# Mutating a minibinder against a Pseudomonadota RNA-binding protein

The target is an RNA-binding protein from Pseudomonadota, or possibly one domain of it.

Target sequence: MKRKFLALSIVAPSGQRIAQGMKTLEVRSWHPEQLPLKDLLLVENKNFLNHDADEEQGVAVALVDVESVHVWQRNEVEAACASYWAEGYFAWQLSNVRPIKNRVEVPAKRKIYLIEMDHA

Starting binder sequence: QSELERDYEALKVKLAQLQRGPSKALAREVHRMAQDLQRKSGGKLSPAMEKVVQEVNSIYQQMFD

Here is the predicted structure of the unmutated complex.
């Protein structure tokens, strides 16, 4: 039974950190055009994707909702599980985290993209 | 291999430098070193090397995505 999902790729191990509840903020230099996003599929992949057409095989690790976005603050480095803080980034507030326990391989692509995946 | 191990040690030193003082220029350098290490290994890195490359890739995404 296939369903269409909006998806976001994230380089390992950040996807697992979200699935485990350790990382509650996703930090990007950009943000979604419309909020909230419901049922955003997180796809964990190995390599940073440089070009718009780049893709590689990833693993679906969780469904999340993105409630709101705010300017990323220095005191939020731990919540983002980040290695640094700098100005110019947005923190995406994650909620309703639903880990995907089975290994489901799906393509990882840049930005927010549409994917079909078998999901119960 | 001795060259791969030297490259790996150099990568670890530069990663530590990046973690102490993050900058986009240093991140580009460290990321290129990680990509070169992966390429030279034929995509077959030891578990220790894989972890370092993974950390570099994660930092790079955080800084450039």
């Amino acid at each position: 039974m296939k369903r269409k999902f909006l998806a976001l790729s994230i380089v390992a191990p950040s996807g697992q950190r979200i699935a485990q509840g350790m990382k509650t903020l996703e930090v990007r230099s950009w943000h979604p055009e419309q909020l909230p996003l419901k049922d955003l599929l997180l796809v964990e992949n190995k390599n940073f994707l440089n070009h718009d057409a780049d893709e590689e095989q990833g693993v679906a690790v969780a469904l999340v909702d993105v409630e709101s976005v705010h300017v990323w603050q220095r005191n939020e480095v731990e919540a983002a599980c980040a290695s640094y803080w700098a100005e110019g980034y947005f923190a995406w507030q994650l909620s309703n985290v639903r880990p995907i326990k089975n290994r489901v391989e799906v393509p990882a692509k840049r930005k927010i993209y549409l994917i079909e995946m078998d999901h119960a | 291999q001795s060259e791969l191990e030297r490259d790996y040690e150099a990568l670890k030193v530069k990663l530590a430098q990046l973690q102490r003082g993050p900058s986009k220029a240093l991140a580009r350098e460290v990321h290129r070193m990680a990509q070169d290490l992966q390429r030279k290994s034929g995509g077959k890195l030891s578990p220790a090397m894989e972890k370092v490359v993974q950390e570099v890739n994660s930092i790079y995404q955080q800084m450039f995505d």

Every structure and every effect on binding described here comes from calculation, not from experiment.

## Round 1

What does Q35E, in helix 2, do to the starting binder?

Result: Predicted binding is improved, and this design becomes the template, the running best on which new mutations are made. Q35 has no stable partner, and E35 only grazes target N50. Elsewhere, binder Q19 gains a hydrogen bond to target S83 and binder I59 meets target Y84, while other contacts lapse, so the benefit may be indirect.

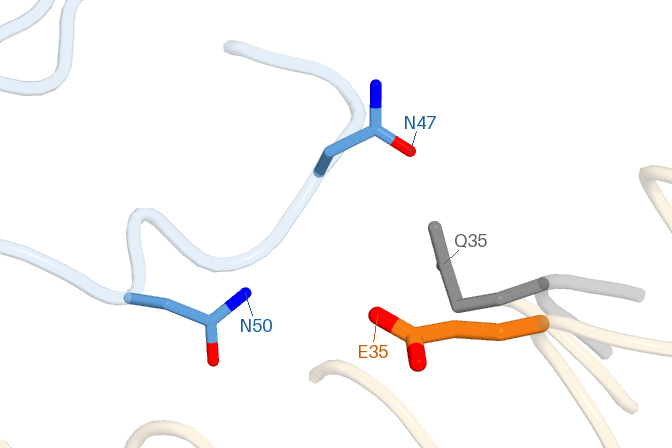
Q35E near target N47 and N50, with the old side chain gray, the new one orange and target residues blue. The close-ups each come from a single predicted structure, whose polar contacts are dashed; the description keeps to bonds found in a majority of the models.

## Round 2

How does shortening a helix 3 side chain with Q62A fare?

Result: The calculation favors it, and A62 joins the template. Glutamine lies against target V27 and Y84. Alanine keeps the V27 contact and forms a backbone-to-backbone hydrogen bond with target S29, suggesting that a small residue lets the main chain settle comfortably here.

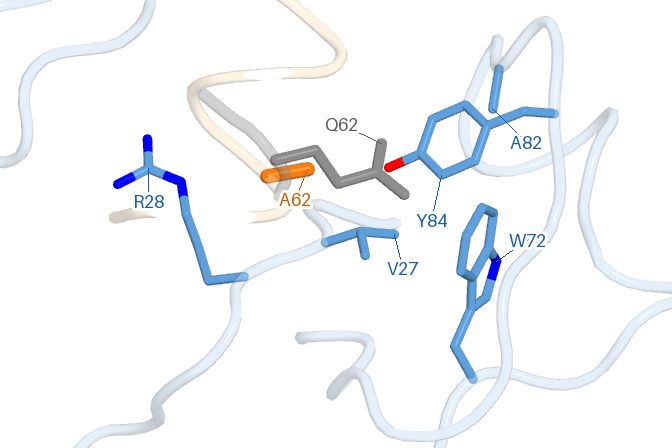
Q62A with target V27, R28, W72 and Y84.

## Round 3

What happens with A62L at the same position?

Result: The variant is predicted to bind far worse, so A62 stays. Leucine reaches target V27, W72 and Y84, but the backbone bond to target S29 gives way to one with Y89. Binder Q19, P22 and E35 also lose contacts. The extra bulk probably displaces the binder, despite its hydrophobic surroundings.

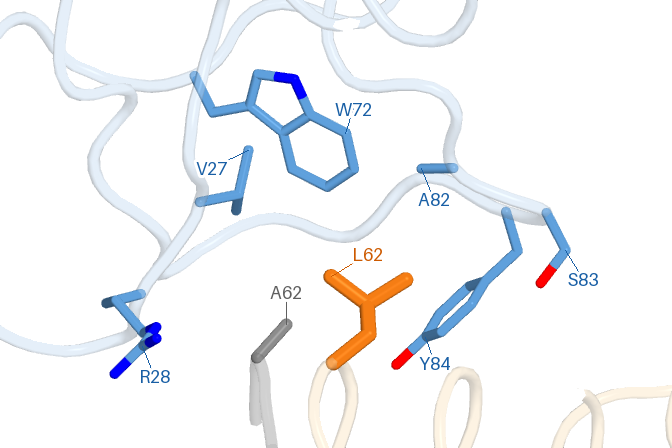
A62L among target V27, W72 and Y84.

## Round 4

What is the effect of D65S at the binder's C-terminus?

Result: Predicted binding is essentially unchanged, and the template keeps D65. Aspartate forms salt bridges with target R28 and K111, whereas serine hydrogen-bonds to target R28 and W30. New backbone bonds from binder M63 and F64 to target S29 and R110 may offset the lost charge.

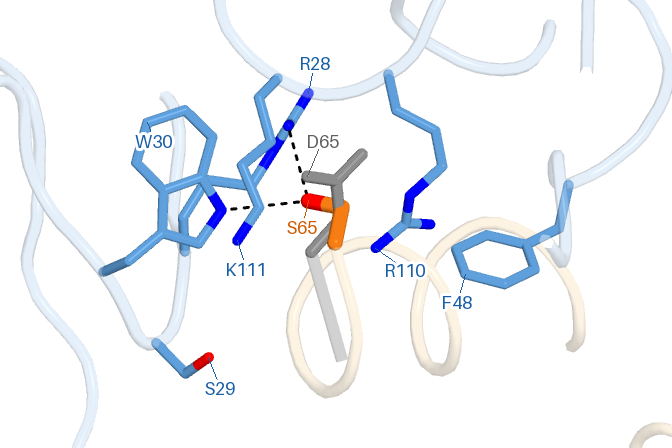
D65S with target R28, W30, R110 and K111.

## Round 5

How does P22K/A62Q/D65N, spanning the first loop, helix 3 and the terminus, compare?

Result: It is a much poorer predicted binder and is dropped. K22 exchanges proline's contacts with target Y84 and A86 for ones with G88 and Y89. Q62 keeps the backbone bond to target S29, while N65 loses the salt bridges but bonds to target L49 and R110. Losing proline and enlarging residue 62 are both plausible costs, though neither is isolated here.

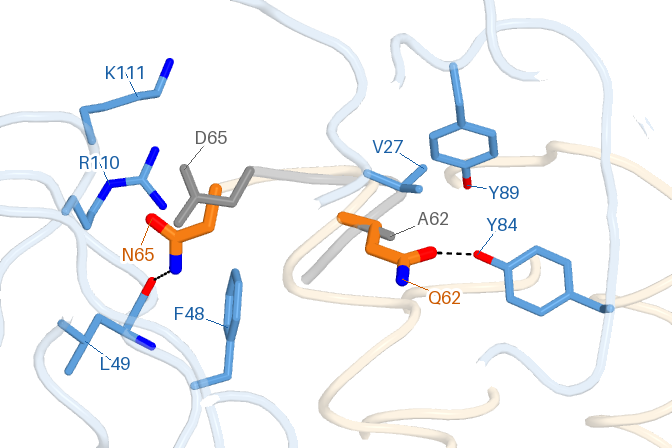
D65N and A62Q with target V27, L49, Y84 and R110.

## Round 6

What comes of G43D/N57I/I59Y, one loop mutation and two in helix 3?

Result: The calculation strongly disfavors the set, and the template stands. In the template, G43 skims target K46, N57 rests on target V11 and I59 on target Y84. The variant cannot be placed reliably on the target, so there are no new contacts to show which mutation is responsible.

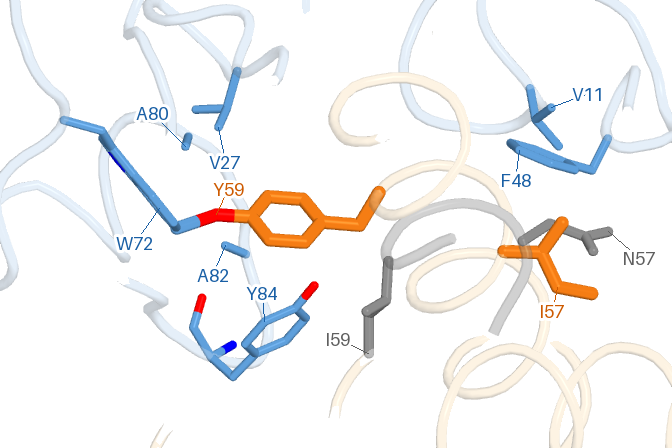
I59Y and N57I with target V11, F48 and Y84.

## Round 7

What about Q54D/A62Q/D65N?

Result: Predicted binding is greatly reduced, and the mutations are discarded. In the template, Q54 of helix 3 lies against target A12 and P13, a nonpolar patch that may suit a short, charged aspartate poorly. That remains a guess, because two other residues change and no dependable bound arrangement emerges.

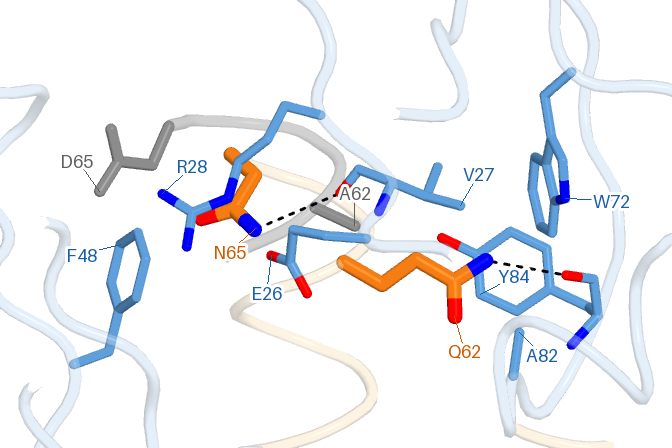
D65N and A62Q with target V27, R28, F48 and Y84.

## Round 8

Does K24R, exchanging one positive residue for another in helix 2, make a difference?

Result: The calculation finds little to choose between them, so K24 remains. Both side chains merely brush target Y89, consistent with a peripheral position.

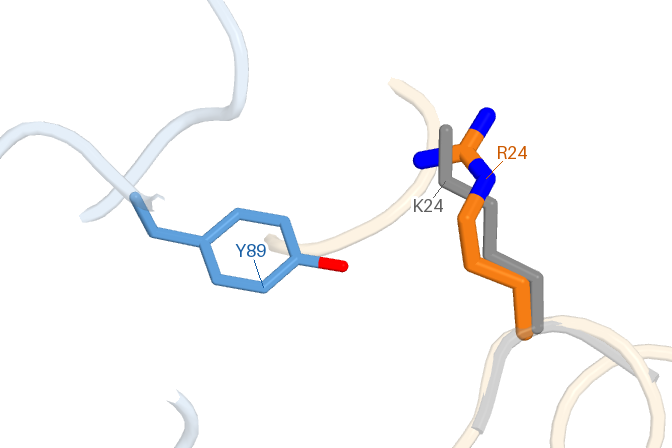
K24R beside target Y89.

## Round 9

How does Q38S, further along helix 2, turn out?

Result: It is predicted to bind about equally well and is not adopted. Glutamine has only glancing contact with target K46 and N47, and serine has no lasting partner. Contacts at the binder's C-terminus rearrange without evident net benefit.

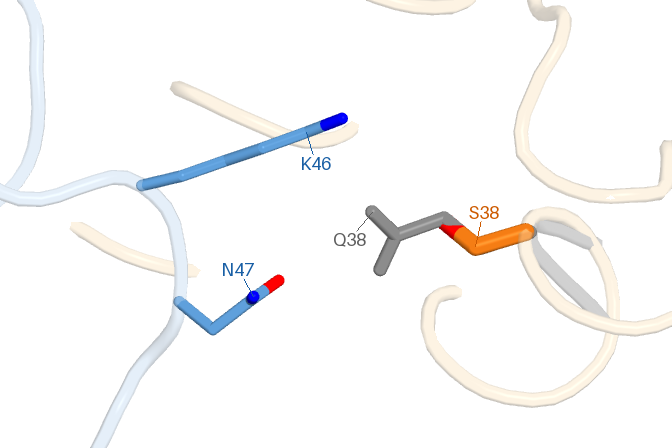
Q38S near target K46 and N47.

## Round 10

What follows when I59R puts a charge into helix 3?

Result: The variant is a far poorer predicted binder, so I59 is retained. Isoleucine sits against the aromatic target residue Y84, while the arginine variant has no trustworthy placement. A long, charged side chain is probably a poor substitute in this hydrophobic contact.

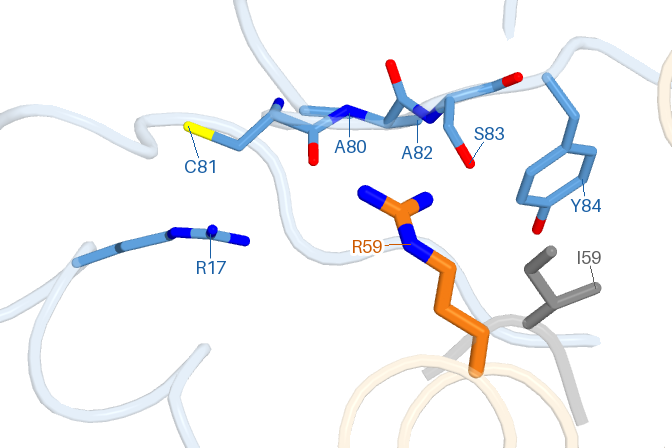
I59R, laid onto the earlier design's pose, with target R17, S83 and Y84.

## Round 11

What does N57H do in the same helix?

Result: Predicted binding is reduced, and N57 stays. Histidine keeps asparagine's contact with target V11 and adds N47 and F48, including a hydrogen bond to the F48 backbone. Binder A62 loses target V27, but that also happens in neutral rounds, so the contacts do not explain the decline.

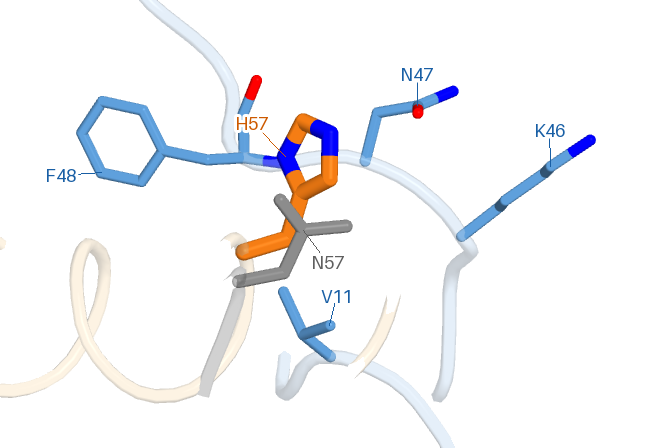
N57H with target V11, K46, N47 and F48.

## Round 12

How does S58A/Y60M/D65N, in helix 3 and at the terminus, fare?

Result: This is a better predicted binder, and all three mutations enter the template. A58 retains only serine's light touch on target V11, and M60 takes over tyrosine's contact with target F48. N65 gives up the salt bridges, but its backbone bonds to target R28 and W30, and it rests on R110 and bonds to the K111 backbone. Binder Q61 also gains a hydrogen bond to target R28. This round alone cannot divide the credit.

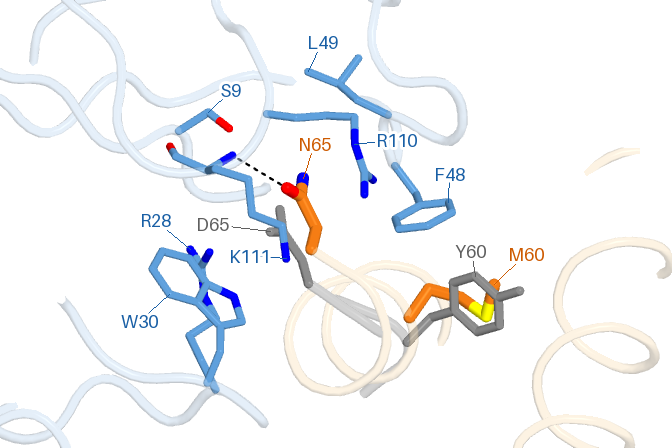
D65N and Y60M with target R28, W30, F48, R110 and K111.

## Round 13

What happens when M60Y alone restores the tyrosine?

Result: The reversal is strongly disfavored by the calculation, so M60 is kept. Both residues contact target F48, but with tyrosine, binder H31 and Q61 also meet that ring, and Q61 loses its bond to target R28. Methionine therefore matters in this template, perhaps because its flexible chain fits against F48 without disturbing its neighbor.

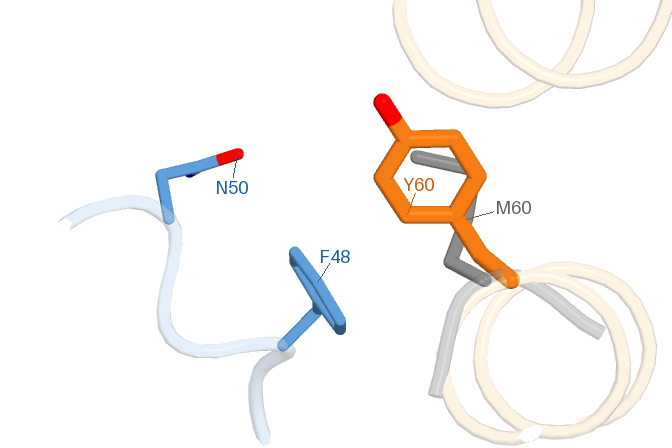
M60Y near target F48 and N50.

## Round 14

How does Q38F/I59L/M60L, across helices 2 and 3, compare?

Result: It is predicted to bind worse and is set aside. F38, like glutamine, hardly reaches target K46, and the leucines preserve the contacts with target Y84 and F48. Despite some gains elsewhere, binder P22 loses target Y84 and A86, and binder Q54 loses target A12. Side-chain shape may matter alongside hydrophobicity, though no single mutation can be blamed.

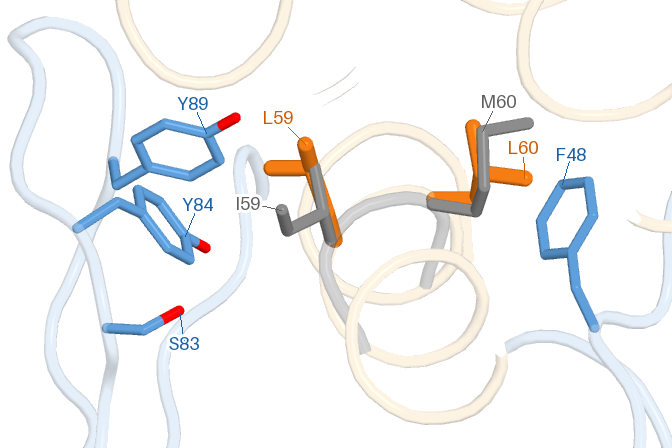
I59L and M60L with target F48 and Y84.

## Round 15

What does reversing a helix 2 charge with D36R do?

Result: Predicted binding stays about level, and the template keeps D36. Neither residue engages the target consistently, and a new contact between binder H31 and target F48 brings no apparent advantage.

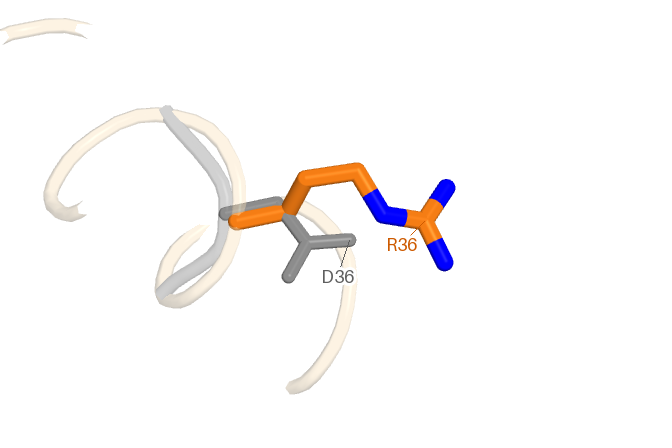
D36R, with no target residue close enough to be drawn.

## Round 16

What is the effect of V13A/A58P/N65D, in helix 1, helix 3 and the terminus?

Result: The calculation disfavors it, leaving the template as it is. Residue 13 has no stable target contact in either form. P58 presses more closely on target V11, and D65 regains a salt bridge with target R28, but binder Q54 loses target A12 and P13, and binder E55 loses its bond to target S83. Proline may distort helix 3, although its effect is not tested alone.

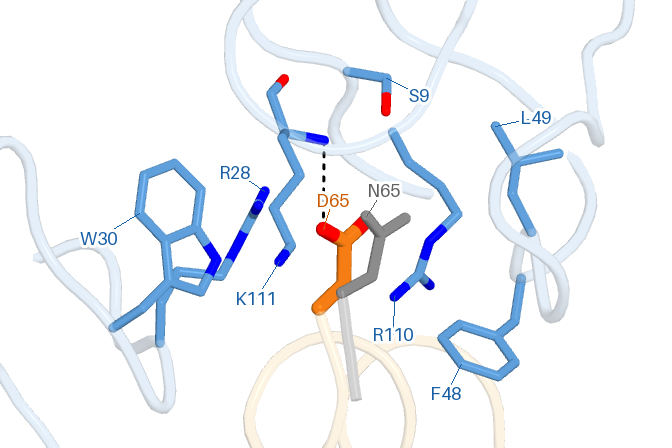
N65D with target R28, W30, R110 and K111.

## The best design and what this target wants

The best design is the template from round 12. It carries Q35E/S58A/Y60M/Q62A/D65N and is predicted to bind far better than the start, with a confidently modelled interface.

Final binder sequence: QSELERDYEALKVKLAQLQRGPSKALAREVHRMAEDLQRKSGGKLSPAMEKVVQEVNAIMQAMFN

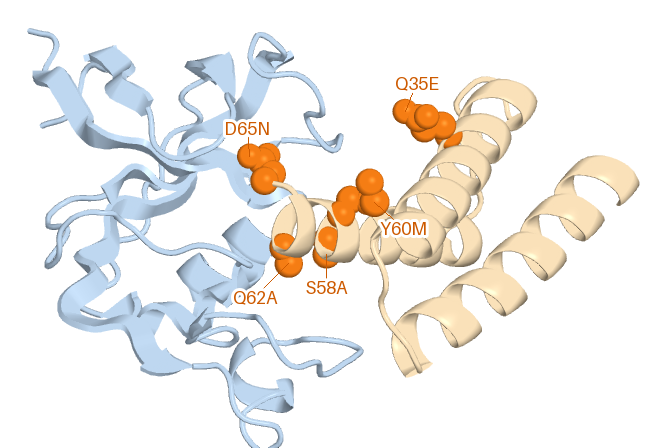
The whole final complex, with the target pale blue, the binder pale orange and side chains that differ from the start as orange spheres.

The predictions favor an interface carried by the binder's helix 3 and C-terminus. Two target aromatics take nonpolar partners: Y84 meets binder I59 and P22, and F48 meets binder M60 and F64. Binder Q61, never mutated, hydrogen-bonds to the backbone of target S9 and V11 and to target R28, while binder Q54 and N57 cover target V11 to P13.

At the end of the helix, the calculation prefers a small residue, alanine, at binder position 62. The main chain of binder residues 62 to 65 bonds to target R28, S29, W30 and R110, and position 65 needs no negative charge despite its basic neighbors, since a small, neutral polar residue serves. In helix 2, glutamate is favored over glutamine at 35, while the single mutations tried at 24, 36 and 38 make little difference.

The predictions argue against bulk at binder position 62, arginine at 59, tyrosine at 60 and histidine at 57. Less certainly, they discourage replacing P22 or Q54 and placing proline within helix 3. They favor side chains that fit while preserving the surrounding interface, since added local contacts can accompany poorer predicted binding.